A lysine on one of the target's strands stands out in this binding site, meeting both the backbone and an acidic side chain of the starting binder. The target is a HigB family toxin of a type II toxin-antitoxin system from Chryseobacterium taklimakanense, possibly one domain of it, and the binder is a helical minibinder of 63 residues. All structures and effects described here are computed, not measured by experiment.

Target sequence: MRIIAVSTIKKFYTENADSKTALEAWYKTAKAAQWQTLADIRNDFNSVDYVGNKRYVFNIKGNDYRLVAKILLGQKIIYIRFIGSHSEYDKINCKTI

Starting binder sequence: PLSDKEFLALALRAILSEEEPEQVPAFSEEQKARYTEFRNNSEALFDALHELYTDEEIDAIAQ

Modelled complex:
């Protein structure tokens, strides 16, 4: 999958160093993937949530962080819309971000 | 008409927003056809972007 953008990931773990290993692991798996369905995504990330409007919510470092991506399965693009703590996640509208 | 650099930047934003070719009035007929090809092969778009933009510039276009 094409990931937009790796700089979003790097900025986040530069400011939140404990997320680095988990975000790099997420990135490596997602970049190598060729997802066509939600089942394909769940084979790689079994706790992923589909929240509508092509938005998927991933757990990073257990329950510490959330990553929200718009995934264009036909285009093979993962568009990262949000990375943050649980409390920051509670303040966003994950369907529209 | 849009320069190639301007066209590619708008094409990236249009793909990320899932716009149809007809929804981007700035595109010429040739640019609409080329955008349609990119919708069917997004790797071709990123290959073209990387000829004219850095990774940081591509990220900024997408924001």
């Amino acid at each position: 999958m094409r990931i937009i953008a790796v700089s979003t990931i790097k900025k986040f773990y530069t400011e939140n160093a404990d997320s680095k290993t988990a975000l790099e692991a997420w990135y490596k798996t997602a970049k190598a993937a060729q997802w066509q369905t939600l089942a394909d995504i769940r084979n790689d990330f079994n706790s992923v949530d589909y929240v509508g409007n092509k938005r998927y919510v991933f757990n990073i470092k257990g329950n510490d962080y959330r990553l929200v991506a718009k995934i264009l399965l036909g285009q093979k693009i993962i568009y990262i819309r949000f990375i943050g703590s649980h409390s920051e996640y509670d303040k966003i509208n994950c369907k529209t971000i | 008409p849009l320069s190639d650099k301007e066209f590619l930047a708008l094409a990236l934003r249009a793909i990320l927003s899932e716009e149809e070719p007809e929804q981007v009035p700035a595109f010429s007929e040739e640019q609409k056809a080329r955008y349609t090809e990119f919708r069917n092969n997004s790797e071709a778009l990123f290959d073209a972007l990387h000829e004219l933009y850095t990774d940081e510039e591509i990220d900024a276009i997408a924001q």

Each mutant is made from, and compared with, the working design, meaning the best design up to that point. Replacements are always in the binder.

## Mutant 1: position 16

Replacing L with V at position 16 is expected to reduce affinity greatly. In helix 1, L16 lies against target Y79 and hydrogen-bonds through its backbone to target K70. The mutant cannot be placed reliably on the target. Valine is shorter, branches at the β carbon and suits helices less well, any of which could disturb these contacts.

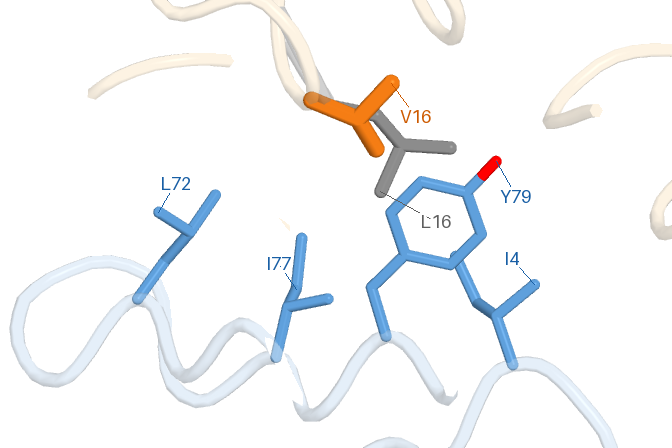
L to V at position 16 beside target I4, L72, I77 and Y79, with the old side chain gray, the new one orange and target residues blue. These views use one predicted model apiece and draw its polar contacts as dashes; the text follows the consensus of the predictions, so the two can differ.

## Mutant 2: positions 43 and 50

With E to T at position 43 and H to D at position 50, predicted affinity is essentially unchanged. Both lie in helix 3. T43 gives up the salt bridge to target R2, while D50 forms one where histidine only grazed that arginine. The loss and gain may cancel. Neither replacement is kept.

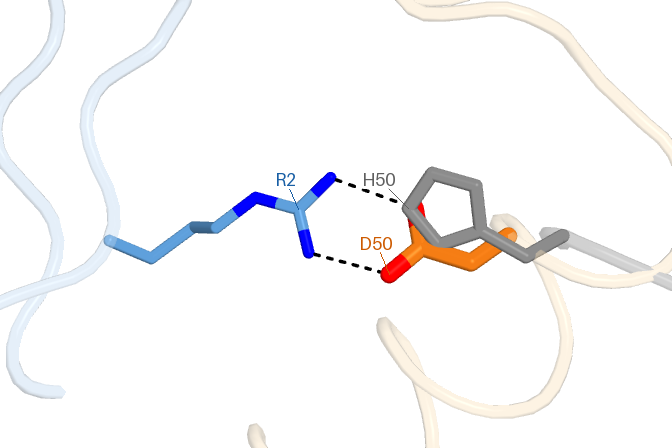
H to D at position 50, with target R2.

## Mutant 3: positions 42 and 59

The combination of S to L at position 42 and D to V at position 59 is computed to be strongly unfavorable. S42, in helix 3, hydrogen-bonds to the backbone of target Q75. D59, in helix 4, rests on target A5 and hydrogen-bonds to target S7. Neither new side chain can make such bonds, and no dependable binding mode emerges. Either replacement could be responsible.

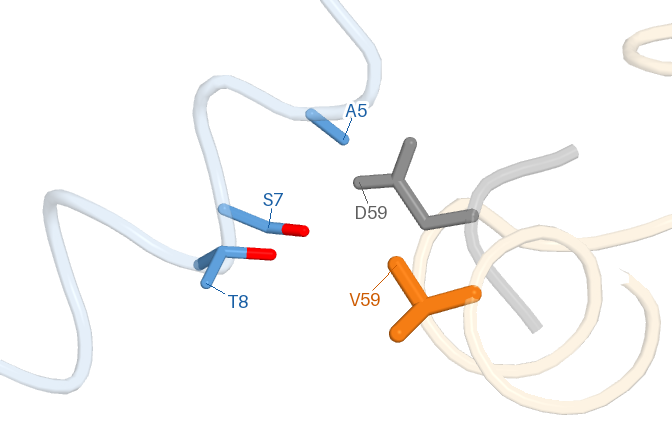
D to V at position 59, with target A5, S7 and T8.

## Mutant 4: positions 15 and 59

For I to E at position 15 together with D to I at position 59, predicted affinity falls steeply. I15, in helix 1, lightly brushes target L72 and I77, so glutamate would bring a charge near a nonpolar patch. Isoleucine at 59 cannot keep the hydrogen bond to target S7. Both are plausible causes, but the modelled complex is too uncertain to show new contacts.

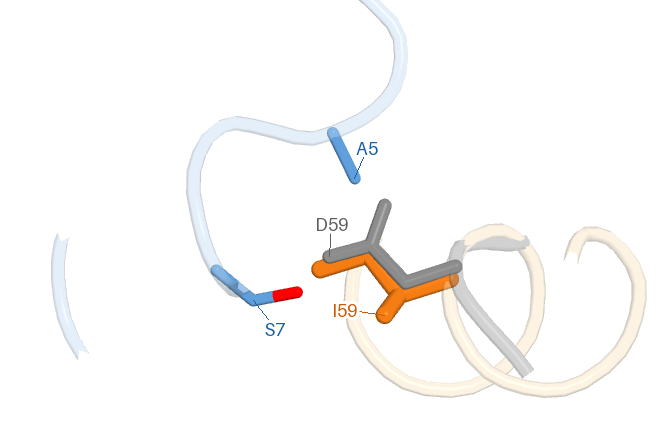
D to I at position 59, overlaid on the working design's pose, with target A5 and S7.

## Mutant 5: position 16

L to F at position 16 is expected to reduce affinity. F16 retains the backbone bond to target K70 and the packing on Y79, and now also presses against K70 and R81. However, binder A62 trades its backbone hydrogen bond to target Y79 for simple packing. The larger ring may alter how the binder sits around this tyrosine, at a cost its added contacts do not repay.

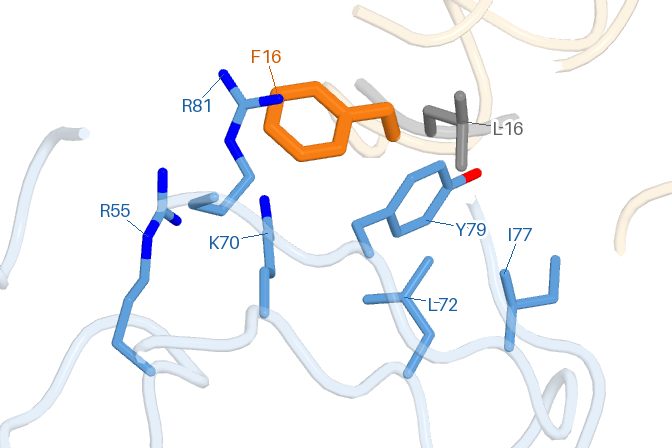
L to F at position 16, with target residues including K70, Y79 and R81.

## Mutant 6: positions 39 and 43

R to K at position 39 with E to T at position 43 is computed to be about neutral. K39, in helix 2, keeps the backbone hydrogen bond to target Q75. T43 loses the salt bridge to target R2, and binder F46 comes away from target I77. New backbone bonds, from binder S17 to target K70 and binder S42 to target Q75, may compensate. The working design stays as it is.

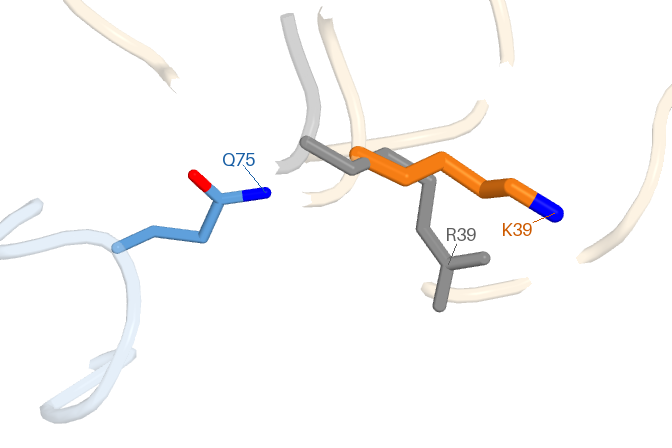
R to K at position 39, with target Q75.

## Mutant 7: position 39

When R is replaced by L at position 39, predicted affinity rises. The contacts do not explain this: R39 makes a backbone hydrogen bond to target Q75, whereas L39 only skims that residue in this model. Removing a positive charge near a lysine-rich target surface is one possible reason. L39 enters the working design.

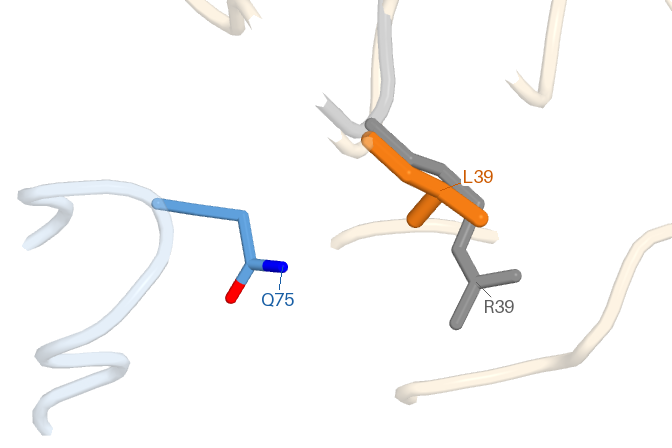
R to L at position 39, with target Q75.

## Mutant 8: position 17

S to A at position 17 is expected to leave affinity much as it was. Both side chains, in helix 1, make only marginal contact with target K70, so the hydroxyl seems to contribute little. S17 is retained.

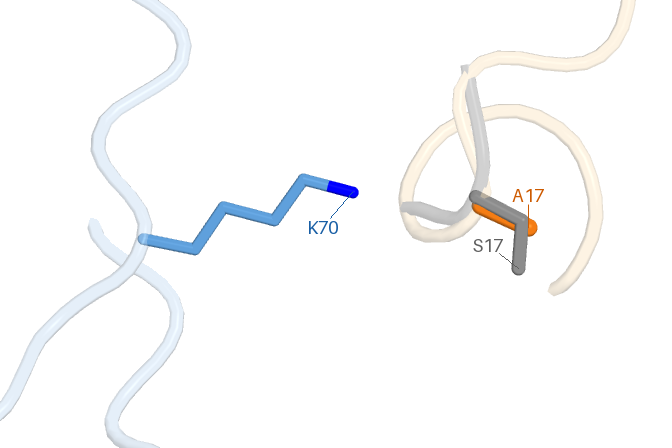
S to A at position 17, with target K70.

## Mutant 9: positions 50 and 62

Together, H to E at position 50 and A to S at position 62 are expected to enhance affinity. E50 turns a glancing contact with target R2 into a salt bridge, while S62, in helix 4, preserves the backbone hydrogen bond to target Y79. Unlike in mutant 2, binder E43 remains, so R2 gains an acidic partner without losing one. That is a reasonable explanation, although neither replacement is tested alone. Both are carried forward.

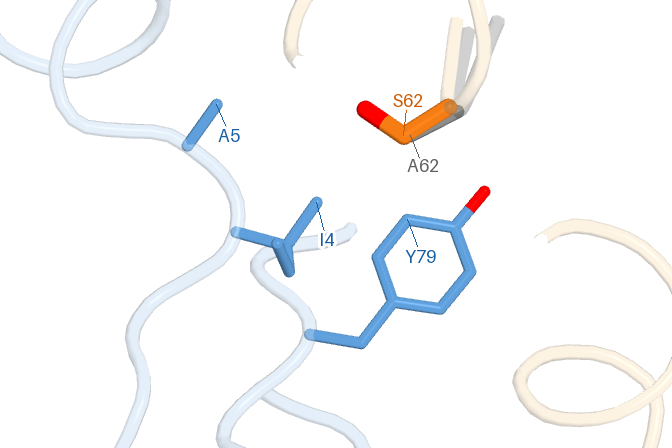
A to S at position 62, with target I4, A5 and Y79.

## Mutant 10: positions 46 and 63

F to Y at position 46 with Q to N at position 63 is expected to reduce affinity sharply. F46, in helix 3, nestles against target R2, I4 and I77, whereas the terminal Q63 is only loosely in touch with target A5 and T8. The mutant has no trustworthy docked arrangement. A hydroxyl forced into largely nonpolar packing is the likelier cause, but the pair is not separated.

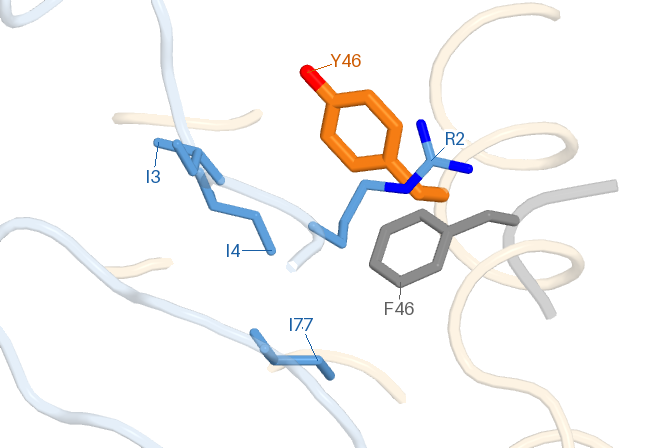
F to Y at position 46, with target R2, I3, I4 and I77.

## Mutant 11: position 42

On its own, S to N at position 42 is computed to be highly unfavorable. In the working design, S42 fits against target Q75 and hydrogen-bonds to its backbone. N42 keeps that bond and adds another to Q75, but no longer packs against it. The contacts hardly account for so large an effect, though the bigger amide may fit poorly in a space suited to serine.

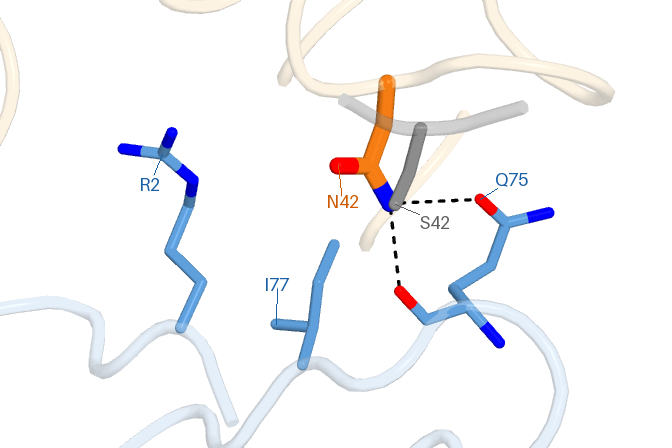
S to N at position 42, with target R2, Q75 and I77.

## Mutant 12: positions 51 and 55

Predicted affinity rises with E to R at position 51 and D to T at position 55. These residues, in helices 3 and 4 respectively, have no consistent contact with the target before or after, so direct interactions offer no explanation. Removing acidic side chains might ease repulsion within the binder. Both replacements join the working design.

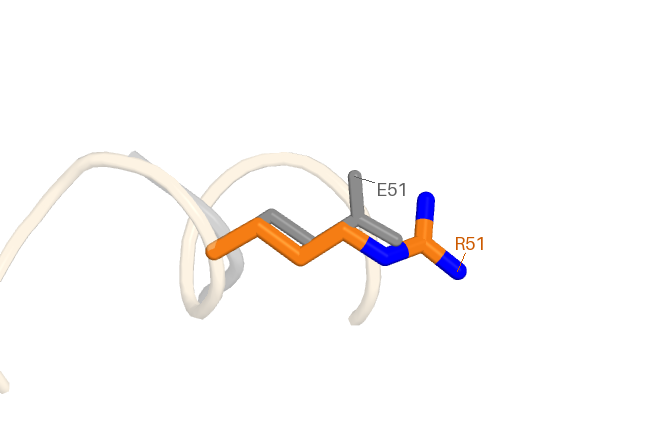
E to R at position 51, with no target residue near enough to be drawn.

## Mutant 13: positions 18 and 59

E to Q at position 18 with D to E at position 59 is computed to be unfavorable. From the loop after helix 1, E18 lies against target K54, K70 and L72 and forms salt bridges with the lysines. Neutral Q18 stays on L72 but substitutes hydrogen bonds to target K54 and Q75. E59 keeps the contact with target A5 and the bond to S7, losing only its packing on S7. The missing charge at 18 probably matters more, though it is not isolated.

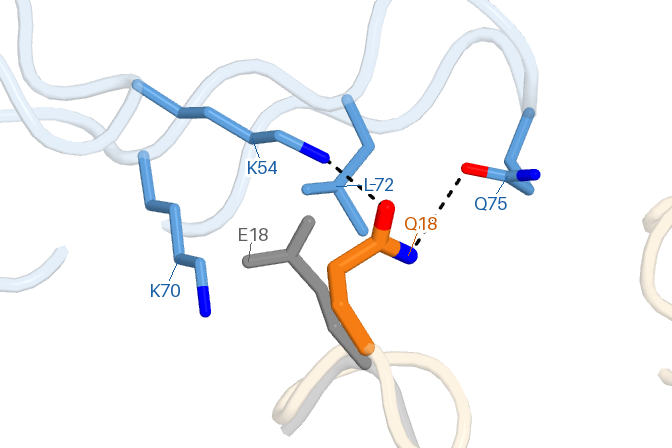
E to Q at position 18, with target K54, K70, L72 and Q75.

## Mutant 14: position 42

S to W at position 42 makes predicted affinity fall drastically. The serine hydroxyl that bonds to the backbone of target Q75 gives way to a bulky indole, and the binder finds no convincing placement. As with asparagine, a shortage of room is a reasonable inference.

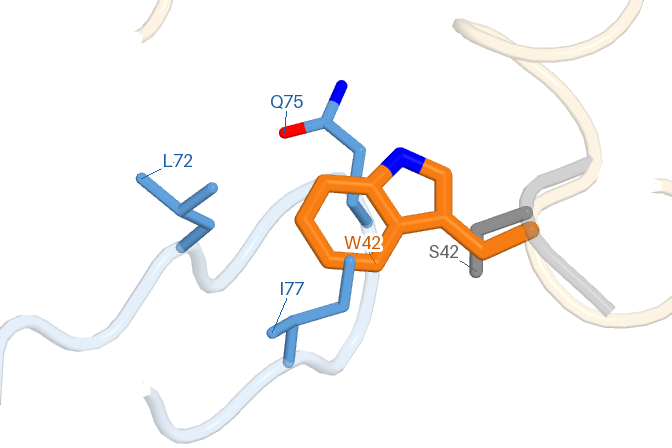
S to W at position 42, overlaid on the working design's pose, with target L72, Q75 and I77.

## Mutant 15: positions 62 and 63

S to N at position 62 and Q to R at position 63 are jointly expected to reduce affinity. N62 leans on target I4 and Y79 but lacks the backbone hydrogen bond to Y79, and R63 shifts its faint contact from target A5 and T8 to Y79. Binder D59 also loses its bond to target S7. The end of helix 4 appears to have exchanged useful hydrogen bonds for less useful packing.

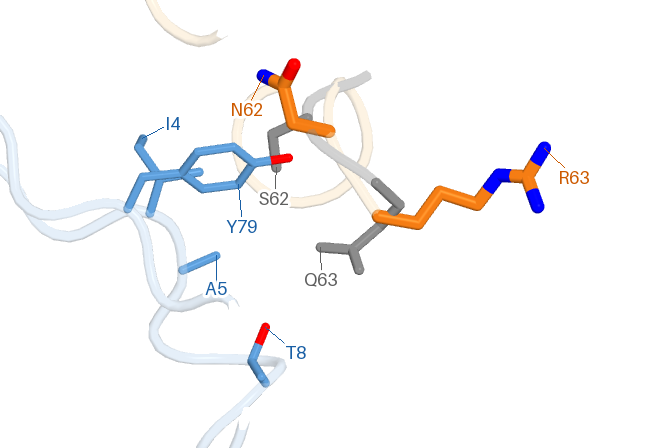
S to N at position 62 and Q to R at position 63, with target I4, A5, T8 and Y79.

## Mutant 16: positions 16 and 18

A large fall in predicted affinity follows L to I at position 16 with E to D at position 18. I16 keeps the contacts of leucine. The shorter D18 still forms salt bridges with target K54 and K70 but no longer packs on K70 or L72. Elsewhere, binder L39 loses the backbone bond to target Q75 that it makes in the working design, and binder D59 stops packing on target S7. Shorter reach at 18, β branching at 16 as in mutant 1, or both may shift the binder.

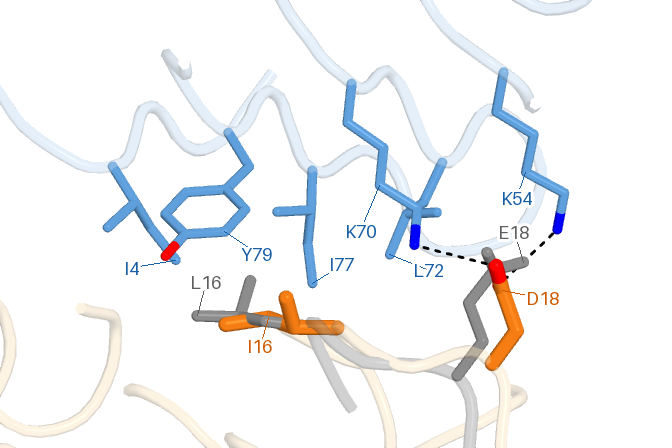
L to I at position 16 and E to D at position 18, with target residues including K54, K70, L72 and Y79.

## Mutant 17: positions 39 and 42

L to R at position 39 combined with S to G at position 42 is computed to be very unfavorable. R39 maintains the backbone bond to target Q75, but G42 has no side chain to bond or pack there. Binder E43 loses its salt bridge to target R2, and binder D59 its packing on target S7. Restoring arginine reverses the gain of mutant 7, and glycine probably adds to the cost by removing the hydroxyl and loosening helix 3.

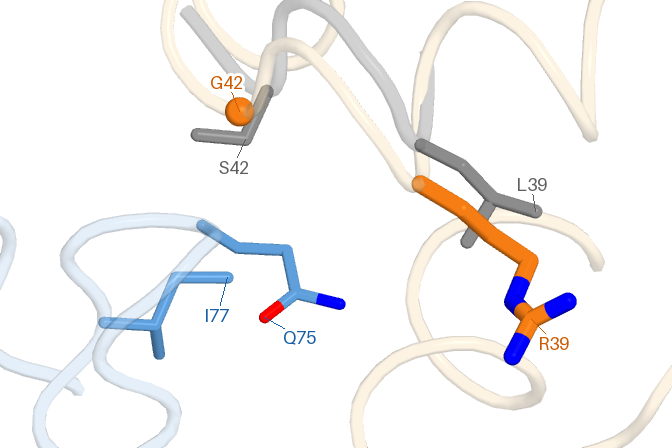
S to G at position 42 and L to R at position 39, with target Q75 and I77.

## The final design and the target's preferences

The best design overall is mutant 12, which carries L39, E50, R51, T55 and S62. Its predicted affinity is far above that of the starting binder, and its interface is modelled with confidence.

Final binder sequence: PLSDKEFLALALRAILSEEEPEQVPAFSEEQKARYTEFLNNSEALFDALERLYTTEEIDAISQ

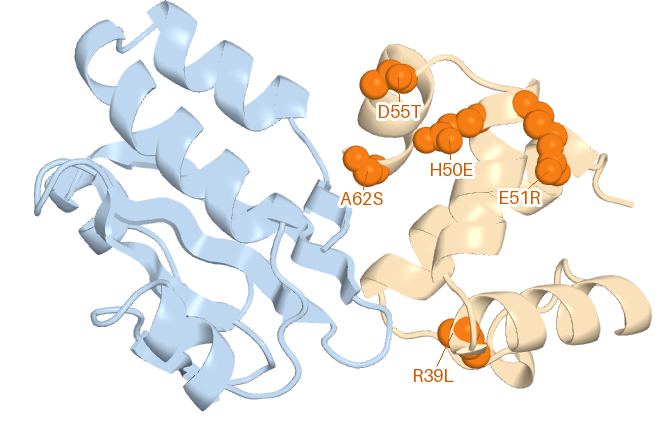
The whole final complex, with the target pale blue, the binder pale orange and side chains that differ from the start as orange spheres.

The predictions favor acidic binder residues opposite the target's basic ones: glutamate at 18, long enough to reach L72 while pairing with K54 and K70, and glutamates at both 43 and 50 for R2. For nonpolar packing they favor leucine at binder position 16, against target Y79, and phenylalanine at 46, against target R2, I4 and I77. Short polar side chains complete the interface, with binder S42 bonding to the backbone of target Q75 and binder D59 to target S7. A small residue at 62 keeps its backbone bond to target Y79. Leucine is preferred to arginine at 39, and R51 with T55 is favored as a pair, for reasons the contacts do not reveal.

The replacements most clearly to avoid are valine or phenylalanine at 16 and asparagine or tryptophan at 42. Isoleucine at 16, a shorter or neutral residue at 18, leucine or glycine at 42, tyrosine at 46, a nonpolar residue at 59 and asparagine at 62 are also suspect, though each appears only alongside another replacement. Added contacts are not reliably favorable in these models, particularly when they displace an existing hydrogen bond or a close fit.